# Editing a nanobody against a CinA C-terminal domain

The nanobody covered a patch of a CinA C-terminal domain-containing protein formed mainly by a helix, a neighbouring strand and the loop between them. CDR1 and CDR2 lay against the helix, while CDR3 paired with the strand backbone to backbone.

Target sequence: MKELVGIAQQVAAQLMARKQTIAVAESSAGGLISASLLAVPGASAYYLGGAVVYTRDARRVLMDISDEGMKGFRSSSEPYAKLLAEQMRSRFGCDWGLSETGAAGPTGNRYGDAAGHSCMAVAGPASEVMTLETDSNDRFANMQVFAATALKLLLRKLEG

Starting nanobody: QVQLVESGGGLVQPGGSLRLSCAASGSNSDFSIMGWYRQAPGKQRELVAHIFPGDIEIYADSVKGRFTISRDNAKNTVYLQMNSLKPEDTAVYYCNENTKVRIVTDGKTREGTDSWGQGTQVTVSS

Here is the predicted structure of the unmutated complex.
Amino acid sequence: MKELVGIAQQVAAQLMARKQTIAVAESSAGGLISASLLAVPGASAYYLGGAVVYTRDARRVLMDISDEGMKGFRSSSEPYAKLLAEQMRSRFGCDWGLSETGAAGPTGNRYGDAAGHSCMAVAGPASEVMTLETDSNDRFANMQVFAATALKLLLRKLEG
Amino acid sequence: QVQLVESGGGLVQPGGSLRLSCAASGSNSDFSIMGWYRQAPGKQRELVAHIFPGDIEIYADSVKGRFTISRDNAKNTVYLQMNSLKPEDTAVYYCNENTKVRIVTDGKTREGTDSWGQGTQVTVSS
């Protein structure tokens, strides 16, 4: 957690300086992205909300993404990561959406992705999508790496 | 291209300690995964430890609690502190730098790379 909060402090500093806001949708990261951003004092200045979109029900209920809206998508993919980030940004009317969707393990997912696979997306004034492979089946370590990587992806766009 | 140079291997008695170093030079990547692998004679190369962006550490079960990976970004160097060494730790240890990330910006894709050091021998023998 210390490492995650360290990255989140840098993200928070950038968002505060810009007077910009963020909403987060995360899956296999399990809420660690949001928890890291909230661990920084003054988080209400930039953090509007987040969702742990782990199940099909959460996708429908929390994200307002219907089964019809999922046609042509699959979870743990770059297009789905983009959809999640864009949906959060749109629903909150905020400057940035940040998302993560992957497979923390110890097994892979039904789509053939290995444990340690995750996709992250940044939506906002700058956009980027990314795929990471850790090659590890250590579930909690993977969750932490997924969160750290998503935060660093955002930080790079904020610093650039 | 990243160039990786390992050092710090040697002969040590069971229960002893060694510290391996891996100096990296060349291209930088914010998303590089640095790690140590090892290969014993007649065996396949196996993961020992990774250090990920954000300094998140992952260890093989066989070395948890005995080995510690760390990074000094100012020196662009990764270390492996090996304590309580056992004969089964005898192997050639390889440093690896991998950017197993795919990034898409404005429709342009950047693929990762994979670099290996020459290896350093660690021998644990009474």

Residues are numbered sequentially along each chain, without an antibody numbering scheme. All structures and binding effects described here were computed, not measured. Each mutant was made from the running best and compared with it.

## F31W + P53V

The binder's Phe31 in CDR1 lay against target Met130, Thr149, Lys152, Leu153 and Arg156, while Pro53 in CDR2 touched target Lys152. Replacing both was predicted to boost binding, and this mutant became the running best. Trp31 kept the same partners, and Val53 added target Ala148 and Thr149. The larger ring and the branched valine may have covered the helix more fully, though their shares could not be separated here.

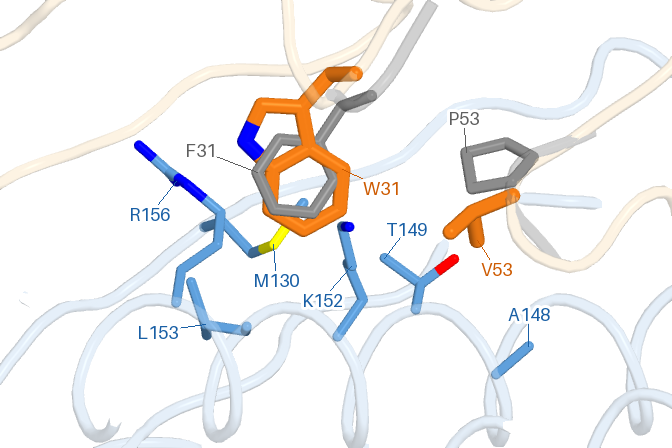
F31W + P53V beside target Met130, Ala148, Thr149, Lys152, Leu153 and Arg156, with old side chains gray, new ones orange and target residues blue. In every panel, a dashed line is a polar contact in that particular model; the discussion ignores those that don't recur across predictions.

## R102H + R110Q

In CDR3, Arg102 formed a salt bridge with target Glu78 and a backbone hydrogen bond with target Thr131; Arg110 sat near the like-charged target Arg156. The mutant was a poorer predicted binder and was dropped. His102 kept the backbone bond but offered Glu78 only a hydrogen bond, and Gln110 made no lasting contact. Losing the salt bridge probably cost more than any relief from repulsion returned.

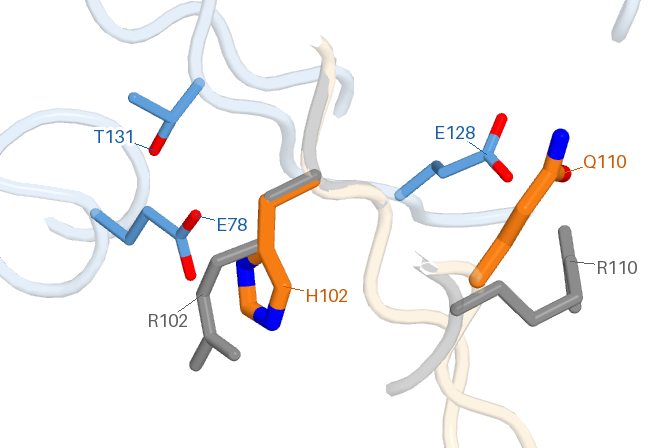
R102H + R110Q with target Glu78, Glu128 and Thr131.

## D30E

The binder's Asp30 made a salt bridge with target Arg156. With glutamate there, predicted affinity was lower, so aspartate stayed. Glu30 retained the bridge, packed against Arg156 and gained a backbone hydrogen bond to target Lys152, but the binder's Trp31 lost its contact with Arg156. The longer side chain may have disturbed its neighbour in this background.

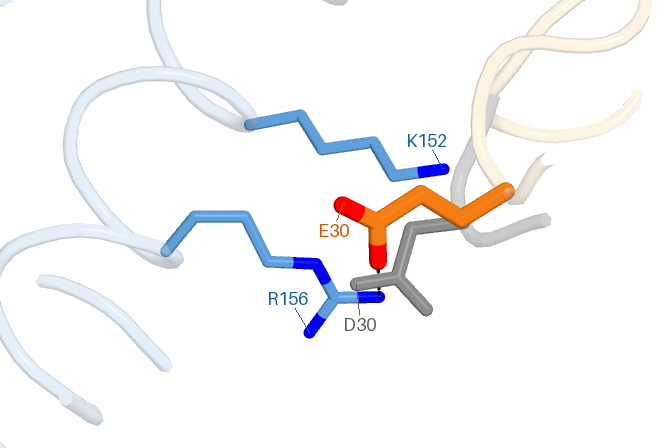
D30E with target Lys152 and Arg156.

## V53I + I58V

The binder's Val53 touched target Ala148, Thr149 and Lys152, and Ile58 rested on target Ser136, Ala141 and Val145. The modelled interaction got weaker, and neither edit was kept. Ile53 lost Lys152, while the shorter Val58 only grazed the target. Looser packing at either site could have been responsible.

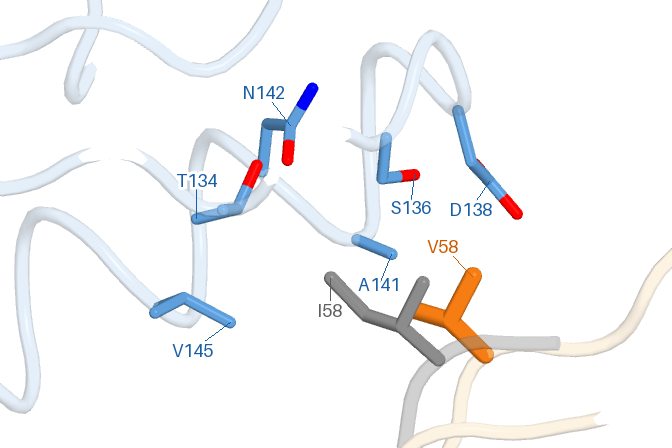
I58V near target Ser136, Asp138, Ala141 and Val145.

## F52Y + I56V

In CDR2, Phe52 packed against target Thr134 and Val145, and Ile56 against target Gln144 and Val145. The pair was predicted to be beneficial and was carried forward. Tyr52 kept its packing and added a hydrogen bond to the Thr134 backbone, plausibly through its hydroxyl, while Val56 picked up target Ala141. These gains apparently outweighed the loss of contacts between binder Ile58 and target Ser136, and between binder Lys64 and target Asp138.

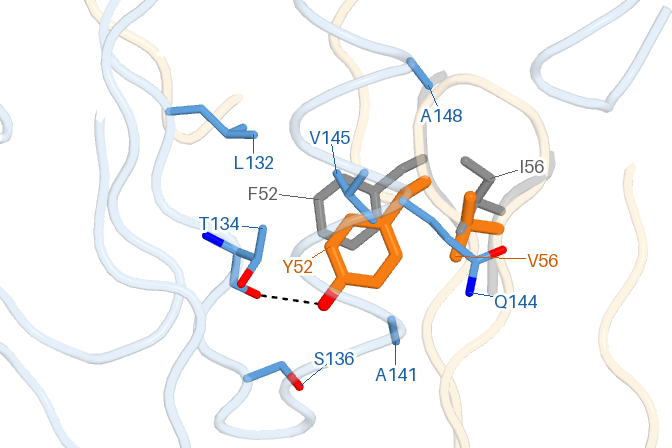
F52Y + I56V with target Thr134, Ala141, Gln144 and Val145.

## N98K

Asn98 in CDR3 had no persistent contact with the target. Lysine here gave a better predicted binder, which became the running best. Lys98 made no lasting contact either, and a salt bridge from binder Arg110 to target Glu128 disappeared, so the contacts did not explain the gain. Longer-range attraction to the acidic residues around the target's strand was one possibility.

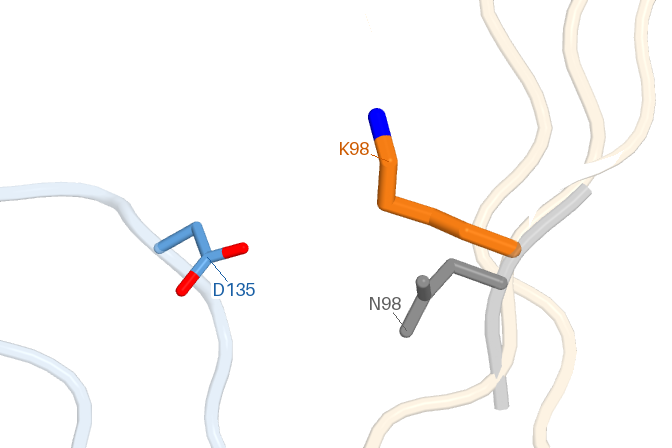
N98K with target Asp135.

## W31F + G54A

The binder's Trp31 sat against target Met130, Thr149, Lys152 and Leu153, and Gly54 just brushed target Glu3, Ile7 and Ala148. Together the edits were predicted to diminish binding and were discarded. Phe31 added target Arg156 and Ala54 touched Glu3, but the binder's Asp30, Val53 and Asp55 each lost some packing. Either the smaller ring or the added methyl group might have shifted the loops.

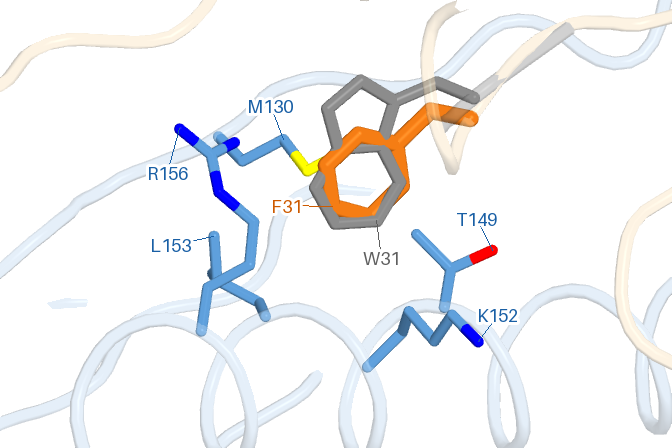
W31F with target Met130, Thr149, Lys152, Leu153 and Arg156.

## I58T + T105S

By now the binder's Ile58 packed only on target Ala141, while Thr105 hydrogen-bonded to target Glu128. This combination was predicted to be neutral, leaving the running best in place. Thr58 traded Ala141 for target Asp138, and Ser105 kept the hydrogen bonds. One modest contact seemed to substitute for another.

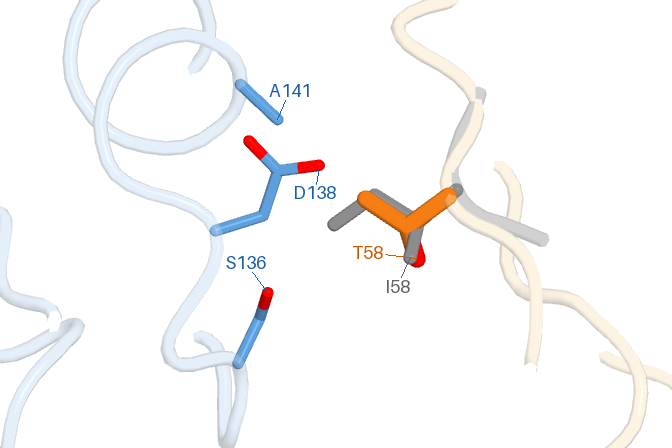
I58T with target Ser136, Asp138 and Ala141.

## D30E + I58T

The binder's Asp30 now packed against target Lys152 and Arg156 and formed a salt bridge with the latter; Ile58 touched target Ala141. Predicted affinity was essentially unchanged, and the mutant was set aside. Glu30 added a salt bridge and a backbone hydrogen bond to Lys152, and Thr58 again met target Asp138. The extra polar contacts may have been offset by the cost of ordering a longer side chain.

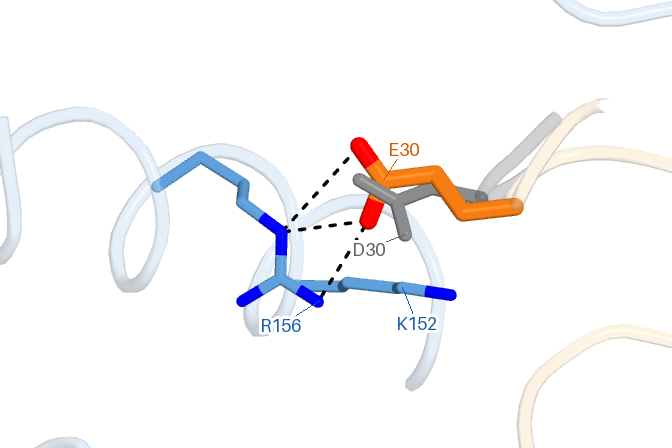
D30E beside target Lys152 and Arg156.

## D30E + R102L

Both binder residues held salt bridges, Asp30 with target Arg156 and Arg102 with target Glu78. This mutant was predicted to be strongly deleterious and was rejected. Glu30 made the same contacts as in the previous mutant. Leu102 kept the backbone bond to target Thr131 but could not pair with Glu78, and the binder's Val101 lost target Leu132. Position 102 was the likely cause, since leucine offers a carboxylate neither charge nor a side-chain hydrogen bond.

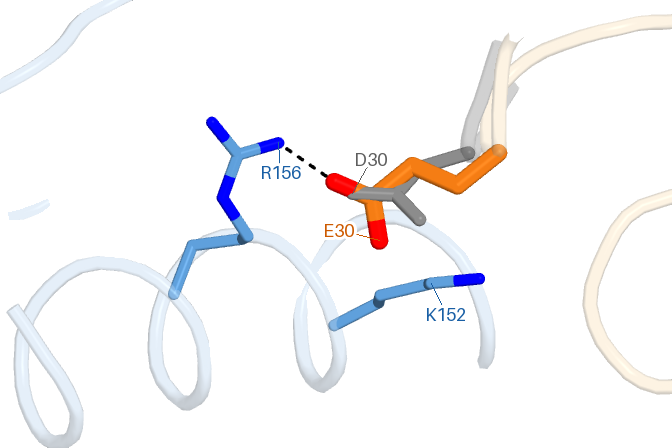
D30E next to target Lys152 and Arg156.

## D30E on the updated background

Asp30, which contacted target Lys152 and Arg156, was changed alone in the binder that now carried Tyr52, Val56 and Lys98. The modelled interaction stayed about the same, and aspartate was retained. Glu30 bridged both basic residues without apparent benefit. Its earlier penalty therefore seemed to depend on background, and the large loss in the preceding mutant pointed to R102L.

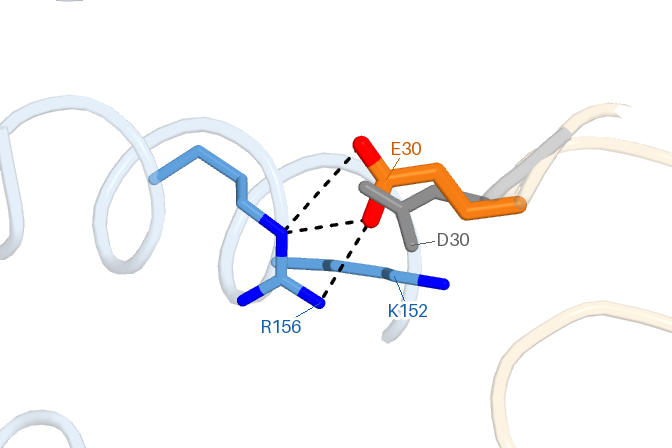
D30E shown with target Lys152 and Arg156.

## S29L

Ser29 in CDR1 had no stable contact with the target. Leucine was predicted to be deleterious and was not kept. It made no stable contact itself, but binder Asp30 lost its packing on target Arg156, binder Lys100 lost its packing on target Asp135, and binder Arg110 came close to Arg156. The effect was probably indirect, perhaps through the shape of the loop.

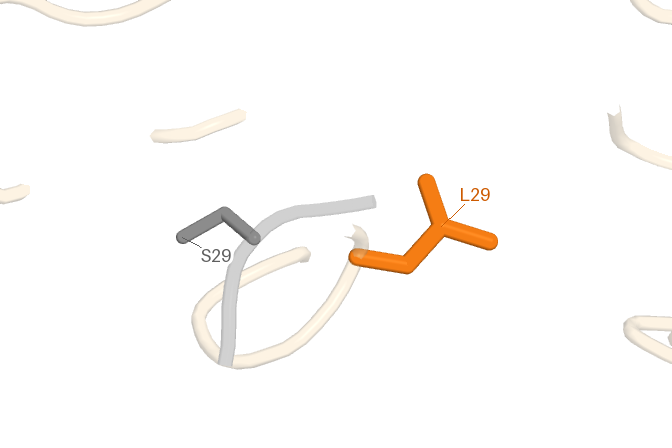
S29L, with no target residue near enough to be drawn.

## W31F

Here the binder's Trp31, lying against target Met130, Thr149, Lys152 and Leu153, was reverted alone. Predicted affinity was lower, so tryptophan remained. Phe31 touched those residues and target Arg156 too, but binder Asp30 lost both its packing and its salt bridge with Arg156. The larger ring may have helped by filling the site and holding its neighbour in position, consistent with a role in the first mutant's gain.

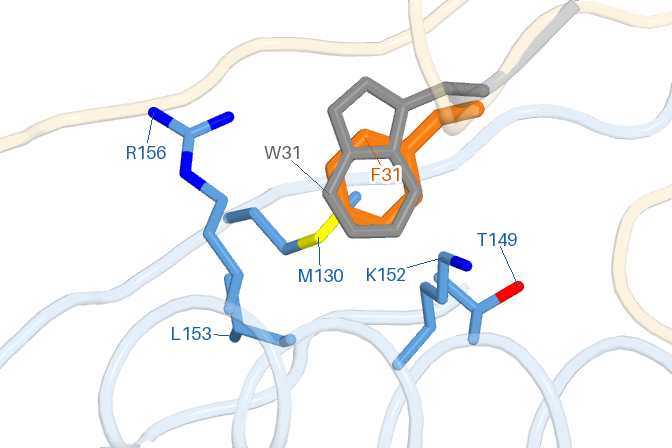
W31F among target Met130, Thr149, Lys152, Leu153 and Arg156.

## T105S

The binder's Thr105 made backbone and side-chain hydrogen bonds with target Glu128. Serine was predicted to be neutral, and the running best stood. Ser105 preserved these bonds, suggesting that threonine's methyl group contributed little.

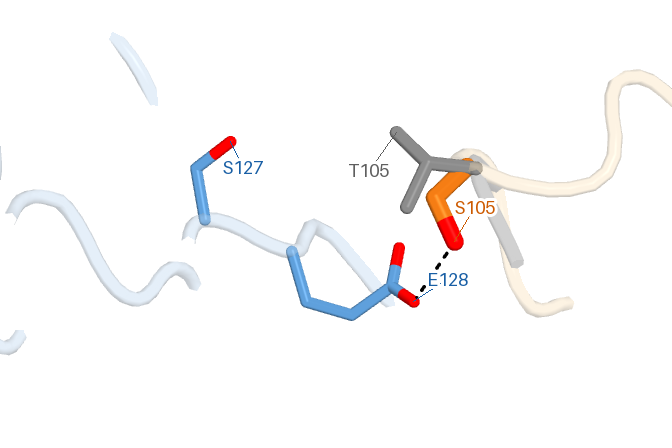
T105S with target Ser127 and Glu128.

## D30K

This edit reversed the charge of binder Asp30, which packed against target Lys152 and formed a salt bridge with target Arg156. The modelled interaction got weaker, and the edit was dropped. Lys30 had only a backbone hydrogen bond to Lys152. A positive side chain was presumably a poor match for this basic stretch of helix.

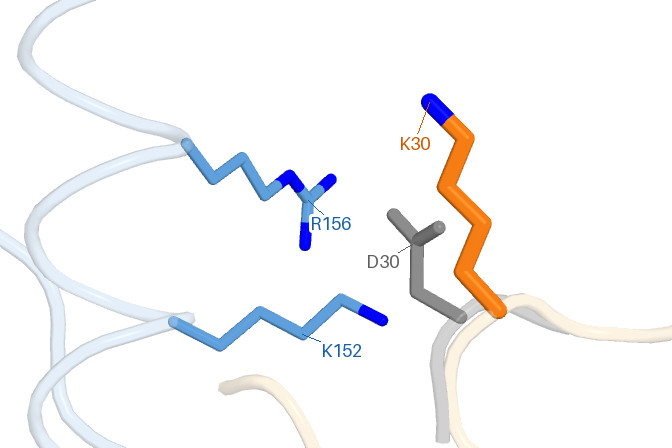
D30K with target Lys152 and Arg156.

## D30E + V56I

The binder's Asp30 contacted target Lys152 and Arg156, and Val56 touched target Ala141, Gln144 and Val145. The mutant was neither a better nor a poorer predicted binder and was not adopted. Glu30 again bridged both basic residues, while Ile56 lost Ala141. With D30E neutral alone, position 56 seemed to accept either side chain, which made Tyr52 the likelier source of the gain from F52Y + I56V.

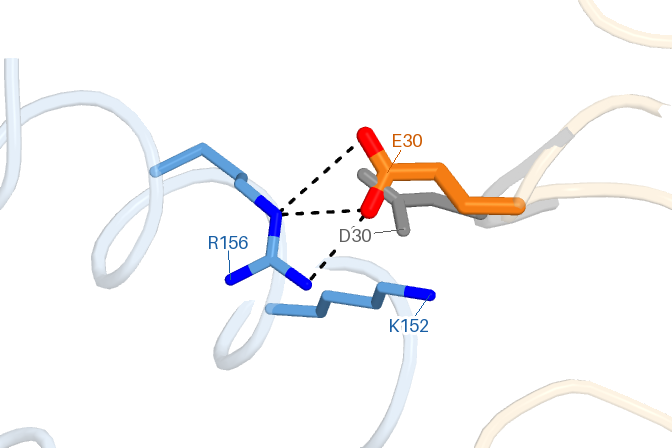
D30E alongside target Lys152 and Arg156.

## The resulting nanobody

The overall best design carried F31W + F52Y + P53V + I56V + N98K. It was a far better predicted binder than the starting nanobody, and its interface was modelled with confidence.

Final nanobody: QVQLVESGGGLVQPGGSLRLSCAASGSNSDWSIMGWYRQAPGKQRELVAHIYVGDVEIYADSVKGRFTISRDNAKNTVYLQMNSLKPEDTAVYYCNEKTKVRIVTDGKTREGTDSWGQGTQVTVSS

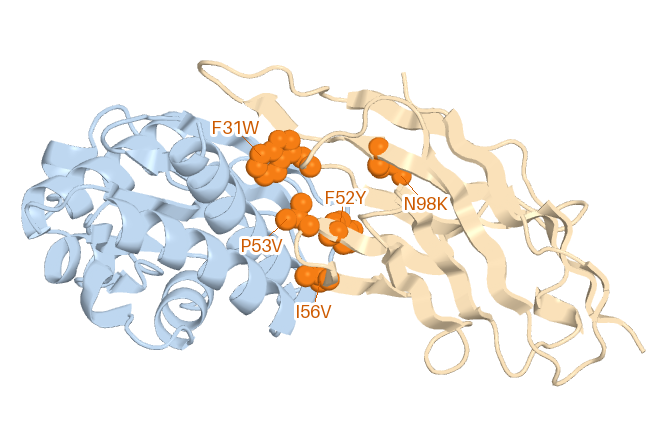
The whole final complex, with the target pale blue, the binder pale orange and the side chains that differ from the start as orange spheres.

## What this target wants from a binder

On the helix side, the predictions favored tryptophan at binder position 31, against target Met130, Thr149, Lys152 and Leu153, and an acid at position 30 facing target Arg156. Glutamate did no better there than aspartate. In CDR2 they favored Tyr52, bonded to the backbone of target Thr134, and Val53 on the helix, although neither was tested alone. Position 56 tolerated valine or isoleucine, and position 58 isoleucine or threonine.

Along the strand, they favored arginine at binder position 102, paired with target Glu78, and accepted threonine or serine at 105, facing target Glu128. Binder residues 100, 102 and 104 made the backbone pairing, with Lys100 also bridging to target Asp135 and Val101 and Ile103 packing on target Met130. Apart from 102, these positions were never varied. Lysine was preferred at 98, for reasons the contacts left open.

The predictions argued against removing the charge at binder position 102, reversing it at 30, shrinking the ring at 31, placing leucine at 29, or combining Ile53 with Val58.